Scientist: This methyltransferase site mixes greasy rings with charged side chains and exposed backbone. How does a small helical binder cover the greasy parts while giving the polar groups partners to replace water?

The target is: MTKNESLAIYHQTQLGRIYHANSLDVMKRRKKESVDLIMTSPPFALTRKKDYGNEQEDAYLEWFRDFAVQFHRILKEDGSLVIDLGGAWKPGIPVRSLYHFKLLIMLCEEYGFHLAQEFYWWNPSKLPTPAEWVNVRRIRVKDGINTVWWLSKSPWPRASNRRVLQPYSESMKTLLTNGYTAKLRPSGHDISEKFAIDNGAAIPPNLIAIPNTESNSSYMRYCKEKGIKAHPARFPSALPEYFIRMVTDPGDVVLDPFGGSCITGEVAERLGRKWVCAELVAAYLEGAKGRFECPSEPPKRKAQKNQDDGYYRVPHPGLLWNGGDERESAPLAEDGGRQRPKHMRDKAKGTQSVTIIRAAE

The 72-residue starting binder is: MTELEIQLAARKQFEQLAYDFYQGYENRDGDSNSNITDEDLEEFRDLEEYVSDENVSPLDALEMLQDFLESR

Predicted complex (target, then binder):
Amino acid sequence: MTKNESLAIYHQTQLGRIYHANSLDVMKRRKKESVDLIMTSPPFALTRKKDYGNEQEDAYLEWFRDFAVQFHRILKEDGSLVIDLGGAWKPGIPVRSLYHFKLLIMLCEEYGFHLAQEFYWWNPSKLPTPAEWVNVRRIRVKDGINTVWWLSKSPWPRASNRRVLQPYSESMKTLLTNGYTAKLRPSGHDISEKFAIDNGAAIPPNLIAIPNTESNSSYMRYCKEKGIKAHPARFPSALPEYFIRMVTDPGDVVLDPFGGSCITGEVAERLGRKWVCAELVAAYLEGAKGRFECPSEPPKRKAQKNQDDGYYRVPHPGLLWNGGDERESAPLAEDGGRQRPKHMRDKAKGTQSVTIIRAAE
Amino acid sequence: MTELEIQLAARKQFEQLAYDFYQGYENRDGDSNSNITDEDLEEFRDLEEYVSDENVSPLDALEMLQDFLESR
Repeated sequence: MTKNESLAIYHQTQLGRIYHANSLDVMKRRKKESVDLIMTSPPFALTRKKDYGNEQEDAYLEWFRDFAVQFHRILKEDGSLVIDLGGAWKPGIPVRSLYHFKLLIMLCEEYGFHLAQEFYWWNPSKLPTPAEWVNVRRIRVKDGINTVWWLSKSPWPRASNRRVLQPYSESMKTLLTNGYTAKLRPSGHDISEKFAIDNGAAIPPNLIAIPNTESNSSYMRYCKEKGIKAHPARFPSALPEYFIRMVTDPGDVVLDPFGGSCITGEVAERLGRKWVCAELVAAYLEGAKGRFECPSEPPKRKAQKNQDDGYYRVPHPGLLWNGGDERESAPLAEDGGRQRPKHMRDKAKGTQSVTIIRAAE
Repeated sequence: MTELEIQLAARKQFEQLAYDFYQGYENRDGDSNSNITDEDLEEFRDLEEYVSDENVSPLDALEMLQDFLESR
């Protein structure tokens, strides 16, 4: 009955390929236990607009079940599944959906996955939507976190945090350079000299702080040169790089079933991993081959000064607090208890225009 | 400016435009310059959901919002 039909290949390299195809078809044709890492950000909005409350969540979970089956089948026993999922608001009310937590529970309790570790991607540039709750009514704070779940088929997936060390902070560099002096401690306890042992860099926490800012990548330049509208739904290259480095070795296989413009494939290629990306929507693939044909300069992580060395780095808290959100919240005058007339007067009276300096094409 | 600073500036502009849009909608009966319809509000909410759910950058989101406002 089923013929050996070729899947449509959009692009191919020595290490990997991009399919313009339904990813379930791509995965069903793979042998079981052939993939070391599935790294993906599934679409969030597929079912939300059609639903009131829990019906949308249930439809999303049912839609995901076929993927869960294939993920578990094609992953090696020491393989990993890493899913980037944002939280979502219920339509029209300031209440959070539980859909991504329900998905985690379903994958672990019904499909045999273990939660190896939960991660949190803090995107300092994330938009504080919906503005109605955050900026107008002021009853919620800025949503800046995506949950990233590292799942595995066994409790012992292949991993090493040695491949994802972060550069030391300035205070840690000072400690390692100068040593710690016990006479400065008020508690009377001696901190042993072993605290100052240099491990080459710090073991990172499970908070990944990466702004989503790759506006001058080779993909973006290629799209501009070809007159192609770049696909706006992207995660930054540092996010898949972190997990590809931590849970795979060169030559291992990385798959992204919701590839979009296929940044996961670009990162895997650069790191010497084999890879497969699938994307059903042809418009999302337009320009993606520019990630491979014209790689004059790899994408850089933009949140960290001097951070082109491939290490993940948490931004220093002082930079975030001093250069950011407090000034962005002006000109809010918060006395008197009134919301809208005050903001309107302050805007009209002293509103500063921010000239957006677009990067040179 | 660093790329992060550029993106944060774009975010602030987006926030201001979104604030003004919601204020214009709330004041639509008392402000003759506000022609924001219920349909416009639903389209704006769809835009906000998309940029949040799909992790759209502030620069891209600002462009999308400016296009939306100009098309009204």

Colleague: Every structure and binding outcome here is computed, not measured. The binder initially lays its first helix over the target's Leu127 and Pro128, while its second helix and the following loop reach the target's Phe44 and Trp121.

Scientist: Binder Glu54 rests on target Ala233, and binder Ala61 on target Leu127. Do E54D and A61D leave predicted affinity intact?

Colleague: No, it drops sharply, and no reliable pose emerges, so the starting design stays. A carboxylate against leucine could be costly, but either substitution might be responsible.

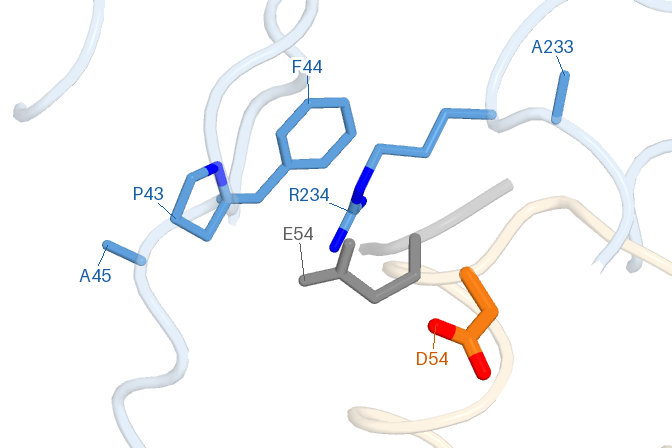
E54D near target Phe44 and Ala233, with the old side chain gray, the new one orange and target residues blue. Each close-up shows one of several predicted models, with close polar atoms joined by dashes; some don't hold up in repeat predictions, and the text doesn't count them.

Scientist: Binder Arg45 pairs with target Glu132, and binder Asp60 with target Arg234. Binder Glu26 grazes the target and Ala9 has no steady contact. Could A9K, E26Q, R45E and D60E tighten the hold?

Colleague: No, the predicted hold stays similar, and they are not kept. Binder Glu45 finds target Arg48, perhaps offsetting the lost salt bridges.

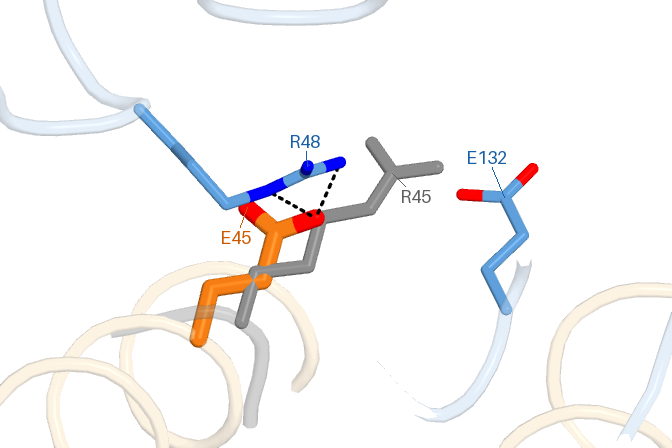
R45E with target Arg48 and Glu132.

Scientist: Binder Asp53 touches target Phe44 and pairs with target Arg48. Binder Ala61 meets target Leu127, while binder Gln16 and Asp20 lack steady partners. Does a Q16W, D20S, D53W, A61Y variant hold more tightly?

Colleague: Seemingly not; its modelled grip loosens. Binder Trp53 covers target Phe44, Leu46 and Ala88, and binder Tyr61 still meets target Leu127. These contacts don't explain the decline.

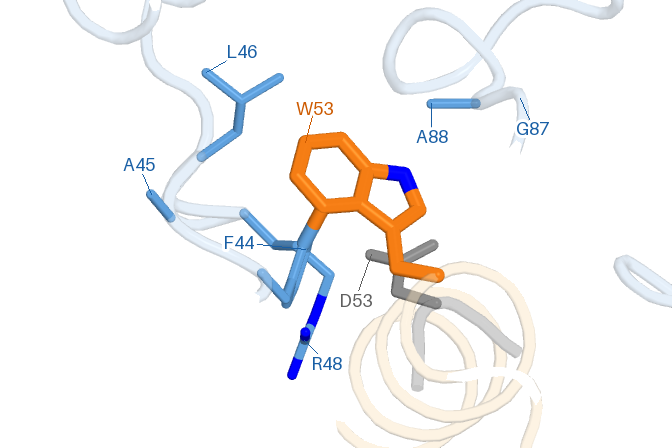
D53W with target Phe44, Leu46, Arg48 and Ala88.

Scientist: Binder Asp46, Asp53, Glu54 and Val56 touch target Lys49, Phe44, Ala233 and Pro232, respectively. With D46N, D53E, E54H and V56L, would the binder hold more firmly?

Colleague: No, about as firmly as before in the prediction, so the start remains the best design so far. The last three positions keep those partners, suggesting some tolerance, though the salt bridge to target Arg48 from position 53 disappears.

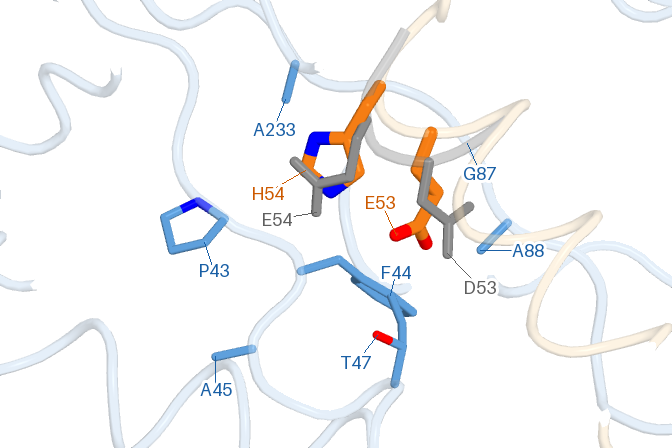
D53E and E54H with target Phe44 and Ala233.

Scientist: Binder Glu3 hydrogen-bonds to target Ser215, while binder Gln23 and Asp20 contact little or nothing. Do E3V, D20P and Q23S, with D53W again beside target Phe44, leave affinity intact?

Colleague: Yes, predicted affinity is intact, though no better, so nothing carries forward. Binder Val3 cannot make those side-chain hydrogen bonds, and Trp53 packs as it did earlier. The tryptophan alone therefore seems an unlikely explanation for the earlier decline.

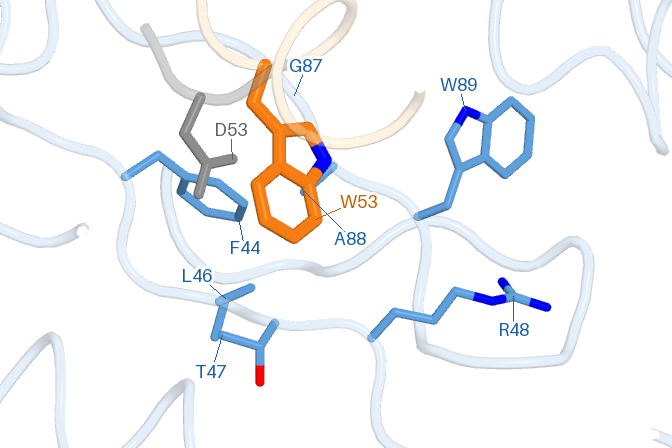
D53W with target Phe44, Leu46 and Ala88.

Scientist: Binder Glu15 lies on target Pro128, near target Lys142 and Glu328. Binder Glu49 pairs with target Arg48, and binder Ser52 hydrogen-bonds to target Thr129. Could E15M, E49N and S52D tighten the hold?

Colleague: Yes, a tighter hold is predicted, making this the best design so far. Binder Asp52 forms salt bridges with target Arg96 and Lys126 and hydrogen bonds with target Trp89 and Thr129, probably outweighing repulsion from target Asp143. Binder Met15 spreads over target Pro128, Ala131 and Asn135, while binder Asn49 makes only glancing contact. No substitution can take sole credit.

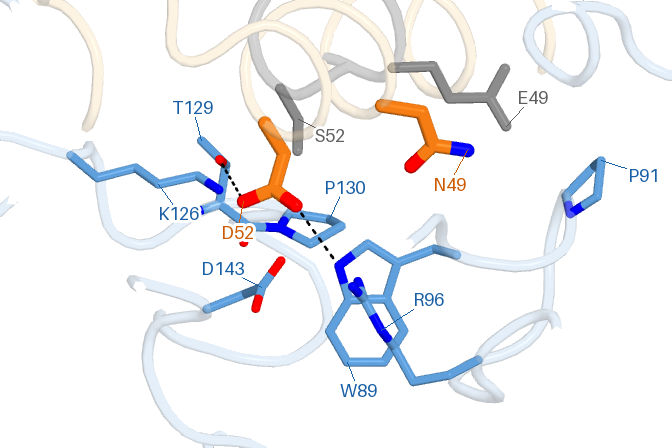
S52D and E49N with target Trp89, Arg96, Lys126 and Thr129.

Scientist: On that new base, binder Glu48 hydrogen-bonds to the backbone of target Ala131. Binder Glu54 and Val56 rest on target Ala233 and Pro232. Does an E48Q, E54Y, V56P variant hold more tightly?

Colleague: Seemingly not; its predicted grip loosens greatly. Binder Gln48 keeps the hydrogen bond and Tyr54 adds contacts around target Phe44, so the contacts offer little explanation. Proline may constrain the binder's loop unfavorably.

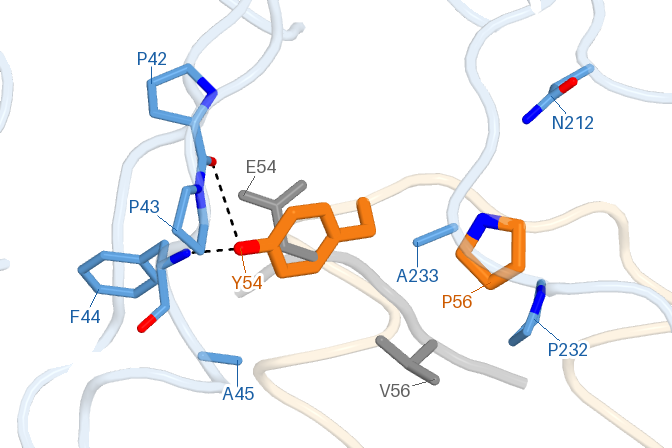
E54Y and V56P with target Phe44, Pro232 and Ala233.

Scientist: Binder Asn55 packs against target Trp121 and hydrogen-bonds to target Asn123, Asn146 and Asn212. Binder Arg45 pairs with target Glu132, and binder Glu63 brushes target Lys229. With R45H, N55T and E63Q, would the binder hold more firmly?

Colleague: No, far less firmly, by prediction. Binder Thr55 misses target Asn123, binder His45 loses the salt bridge, and binder Asp52 lets go of target Trp89. Asparagine's amide may fit this polar pocket better, though that substitution is not isolated.

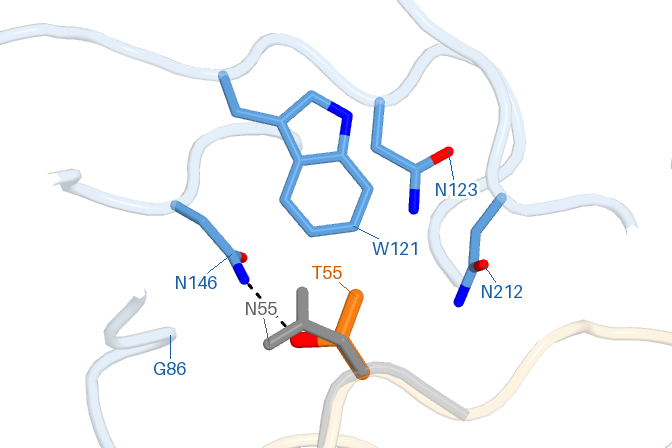
N55T with target Trp121, Asn123 and Asn146, the old binder overlaid on the new pose.

Scientist: Binder Tyr22 covers target Ala131, Glu132 and Val136, and binder Val56 touches target Pro232. Do Y22L and V56Y leave affinity intact?

Colleague: No, computed affinity drops. Binder Leu22 keeps the same partners, but Tyr56 loses steady contact and the pose moves. Since leucine at 56 was tolerated earlier, that spot may prefer an aliphatic side chain to a ring.

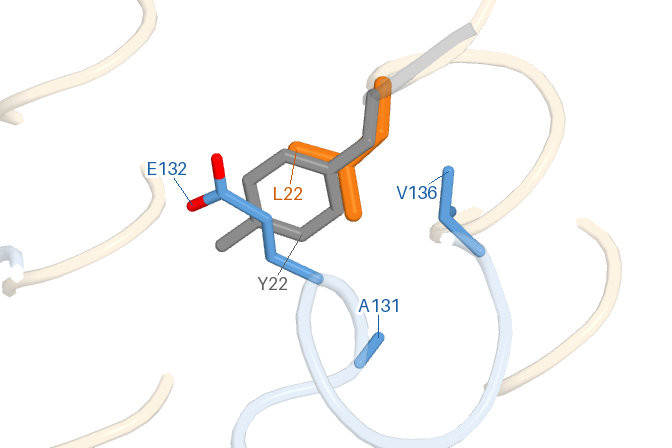
Y22L with target Ala131, Glu132 and Val136, the old binder overlaid on the new pose.

Scientist: Binder Leu8 barely reaches the target. Binder Tyr19 touches target Val136, binder Arg45 pairs with target Glu132, and binder Asp53 meets target Phe44 and Ala88. Could L8F, Y19N, R45A and D53M tighten the hold?

Colleague: No, a looser hold is predicted. Binder Met53 keeps those neighbors, but Asn19 only skims the surface and Ala45 has no partner. Lost packing and an unreplaced salt bridge are plausible causes.

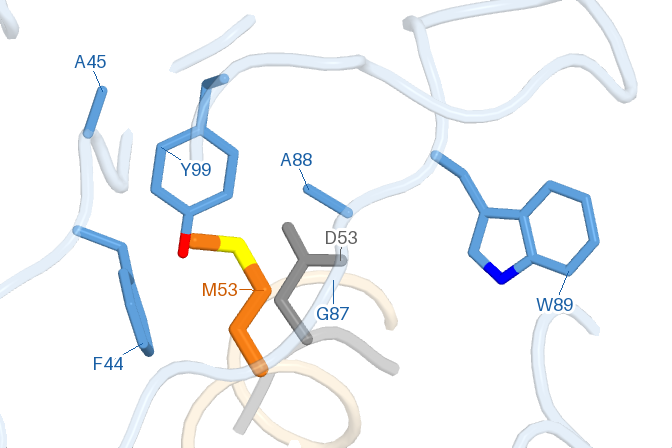
D53M with target Phe44 and Ala88.

Scientist: Binder Thr2 has no steady contact, while binder Leu4 touches target Leu320 and binder Met64 touches target Pro232. With Tyr22 still over target Glu132 and Val136, does a T2K, L4F, Y22D, M64L variant hold more tightly?

Colleague: Seemingly not; the modelled grip loosens. Binder Asp22 puts negative charge beside target Glu132, while binder Phe4 and Leu64 lose contact. Repulsion and reduced packing could both contribute.

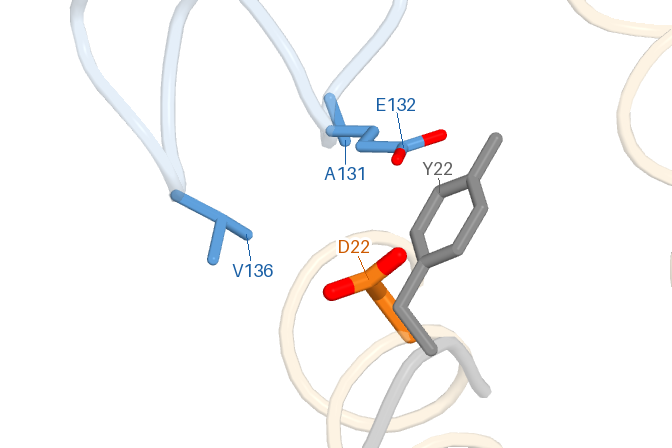
Y22D with target Ala131, Glu132 and Val136.

Scientist: Binder Arg11 now lies against target Leu127, and binder Phe44 has no steady partner. With R11Q and F44M, would the binder hold more firmly?

Colleague: Yes, more firmly in the prediction, and both carry forward. Binder Gln11 still meets target Leu127, Met44 stays out of contact, and binder Glu48 gains a hydrogen bond to the backbone of target Glu132. Removing a charge beside leucine may help, as may the shifted pose.

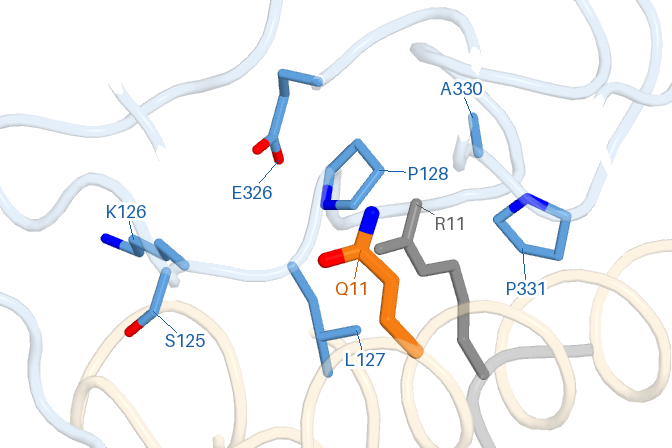
R11Q with target Lys126, Leu127 and Pro128.

Scientist: Binder Glu42 pairs with target Lys50, while binder Tyr22 and Arg45 both engage target Glu132. Do Y22H, E42A and R45I leave affinity intact?

Colleague: No, predicted affinity drops. Binder His22 touches only target Glu132, and binder Ala42 and Ile45 meet target Arg48 without salt bridges. Binder Asp52 also loses hydrogen bonds, so the damage may extend beyond the substituted positions.

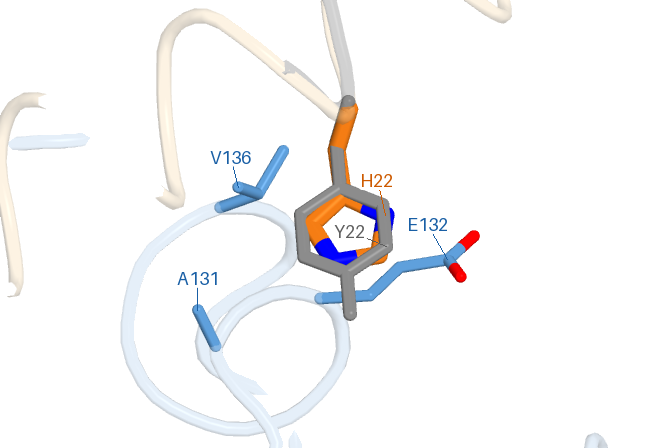
Y22H with target Ala131, Glu132 and Val136, the old binder overlaid on the new pose.

Scientist: Binder Asp53 sits against target Phe44 and Ala88, and binder Glu54 against target Ala233. Binder Leu8 and Ser57 make only fleeting contact. Could L8Q, D53H, E54K and S57T tighten the hold?

Colleague: Yes, the computed hold is tighter, and this becomes the best design so far. Binder His53 packs on target Phe44 and hydrogen-bonds to target Tyr99 and the Gly87 backbone. Binder Lys54 bonds to target Ser41 and the Pro42 backbone, binder Thr57 rests on target Asn212 and Thr213, and binder Gln8 has no steady partner. Combining packing with hydrogen bonds probably suits this pocket.

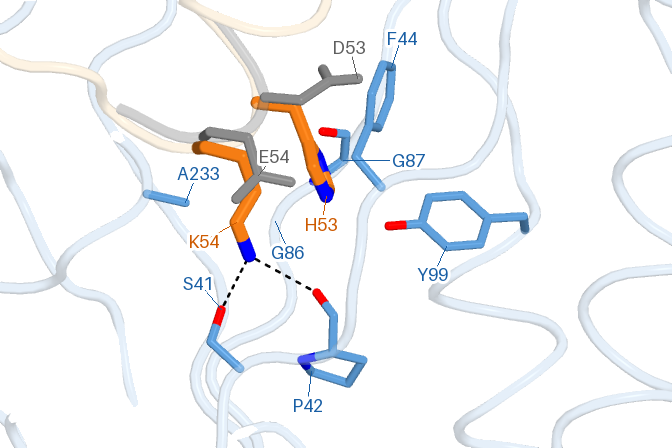
D53H and E54K with target Ser41, Pro42, Phe44, Gly87 and Tyr99.

Scientist: Binder Tyr22 still covers target Val136. Binder Asp46 hydrogen-bonds to the backbone of target Arg48, and binder Glu48 to that of target Ala131 and Glu132. Does a Y22R, D46Q, E48W variant hold more tightly?

Colleague: Seemingly not; the predicted grip loosens drastically, with no dependable pose. Tryptophan cannot accept hydrogen bonds as a carboxylate does, but any of the substitutions could contribute.

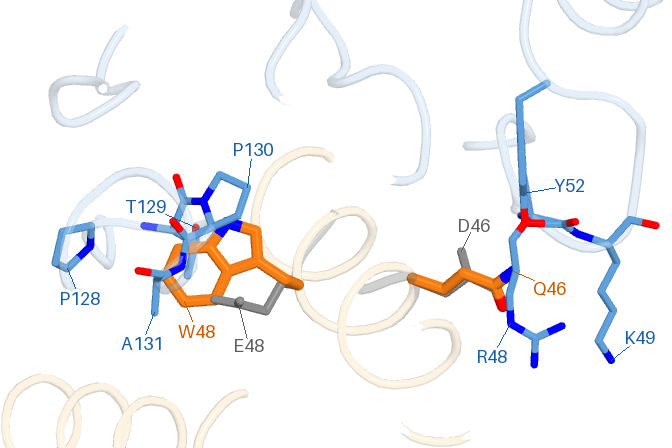
E48W and D46Q with target Arg48, Pro130 and Ala131, the variant overlaid on the earlier pose.

Scientist: Which design comes out best overall?

Colleague: The one carrying L8Q, R11Q, E15M, F44M, E49N, S52D, D53H, E54K and S57T, predicted to bind far better than the start.

Its sequence is: MTELEIQQAAQKQFMQLAYDFYQGYENRDGDSNSNITDEDLEEMRDLENYVDHKNVTPLDALEMLQDFLESR

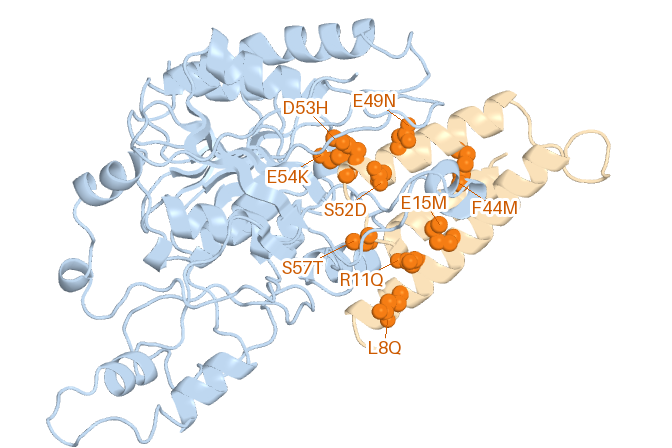
The final complex, target pale blue and binder pale orange, with side chains that differ from the start as orange spheres.

Scientist: So what does this target want from a binder?

Colleague: The predictions favor a polar core at binder positions 52 to 55: aspartate facing target Arg96 and Lys126, histidine and lysine that pack on target Phe44 while hydrogen-bonding nearby, and asparagine beside target Trp121. Around it, they favor uncharged binder Gln11, Phe14 and Met15 along the target's Leu127 to Ala131, binder Tyr22 over target Val136, and a carboxylate at binder position 48 for the target backbone. Binder position 45 seems to need a salt bridge, and 56 an aliphatic side chain.

They disfavor replacing binder Tyr22, putting proline or tyrosine at 56, and putting aspartate or tyrosine at 54 or 61. Because the substitutions came in groups, each of these preferences remains an inference.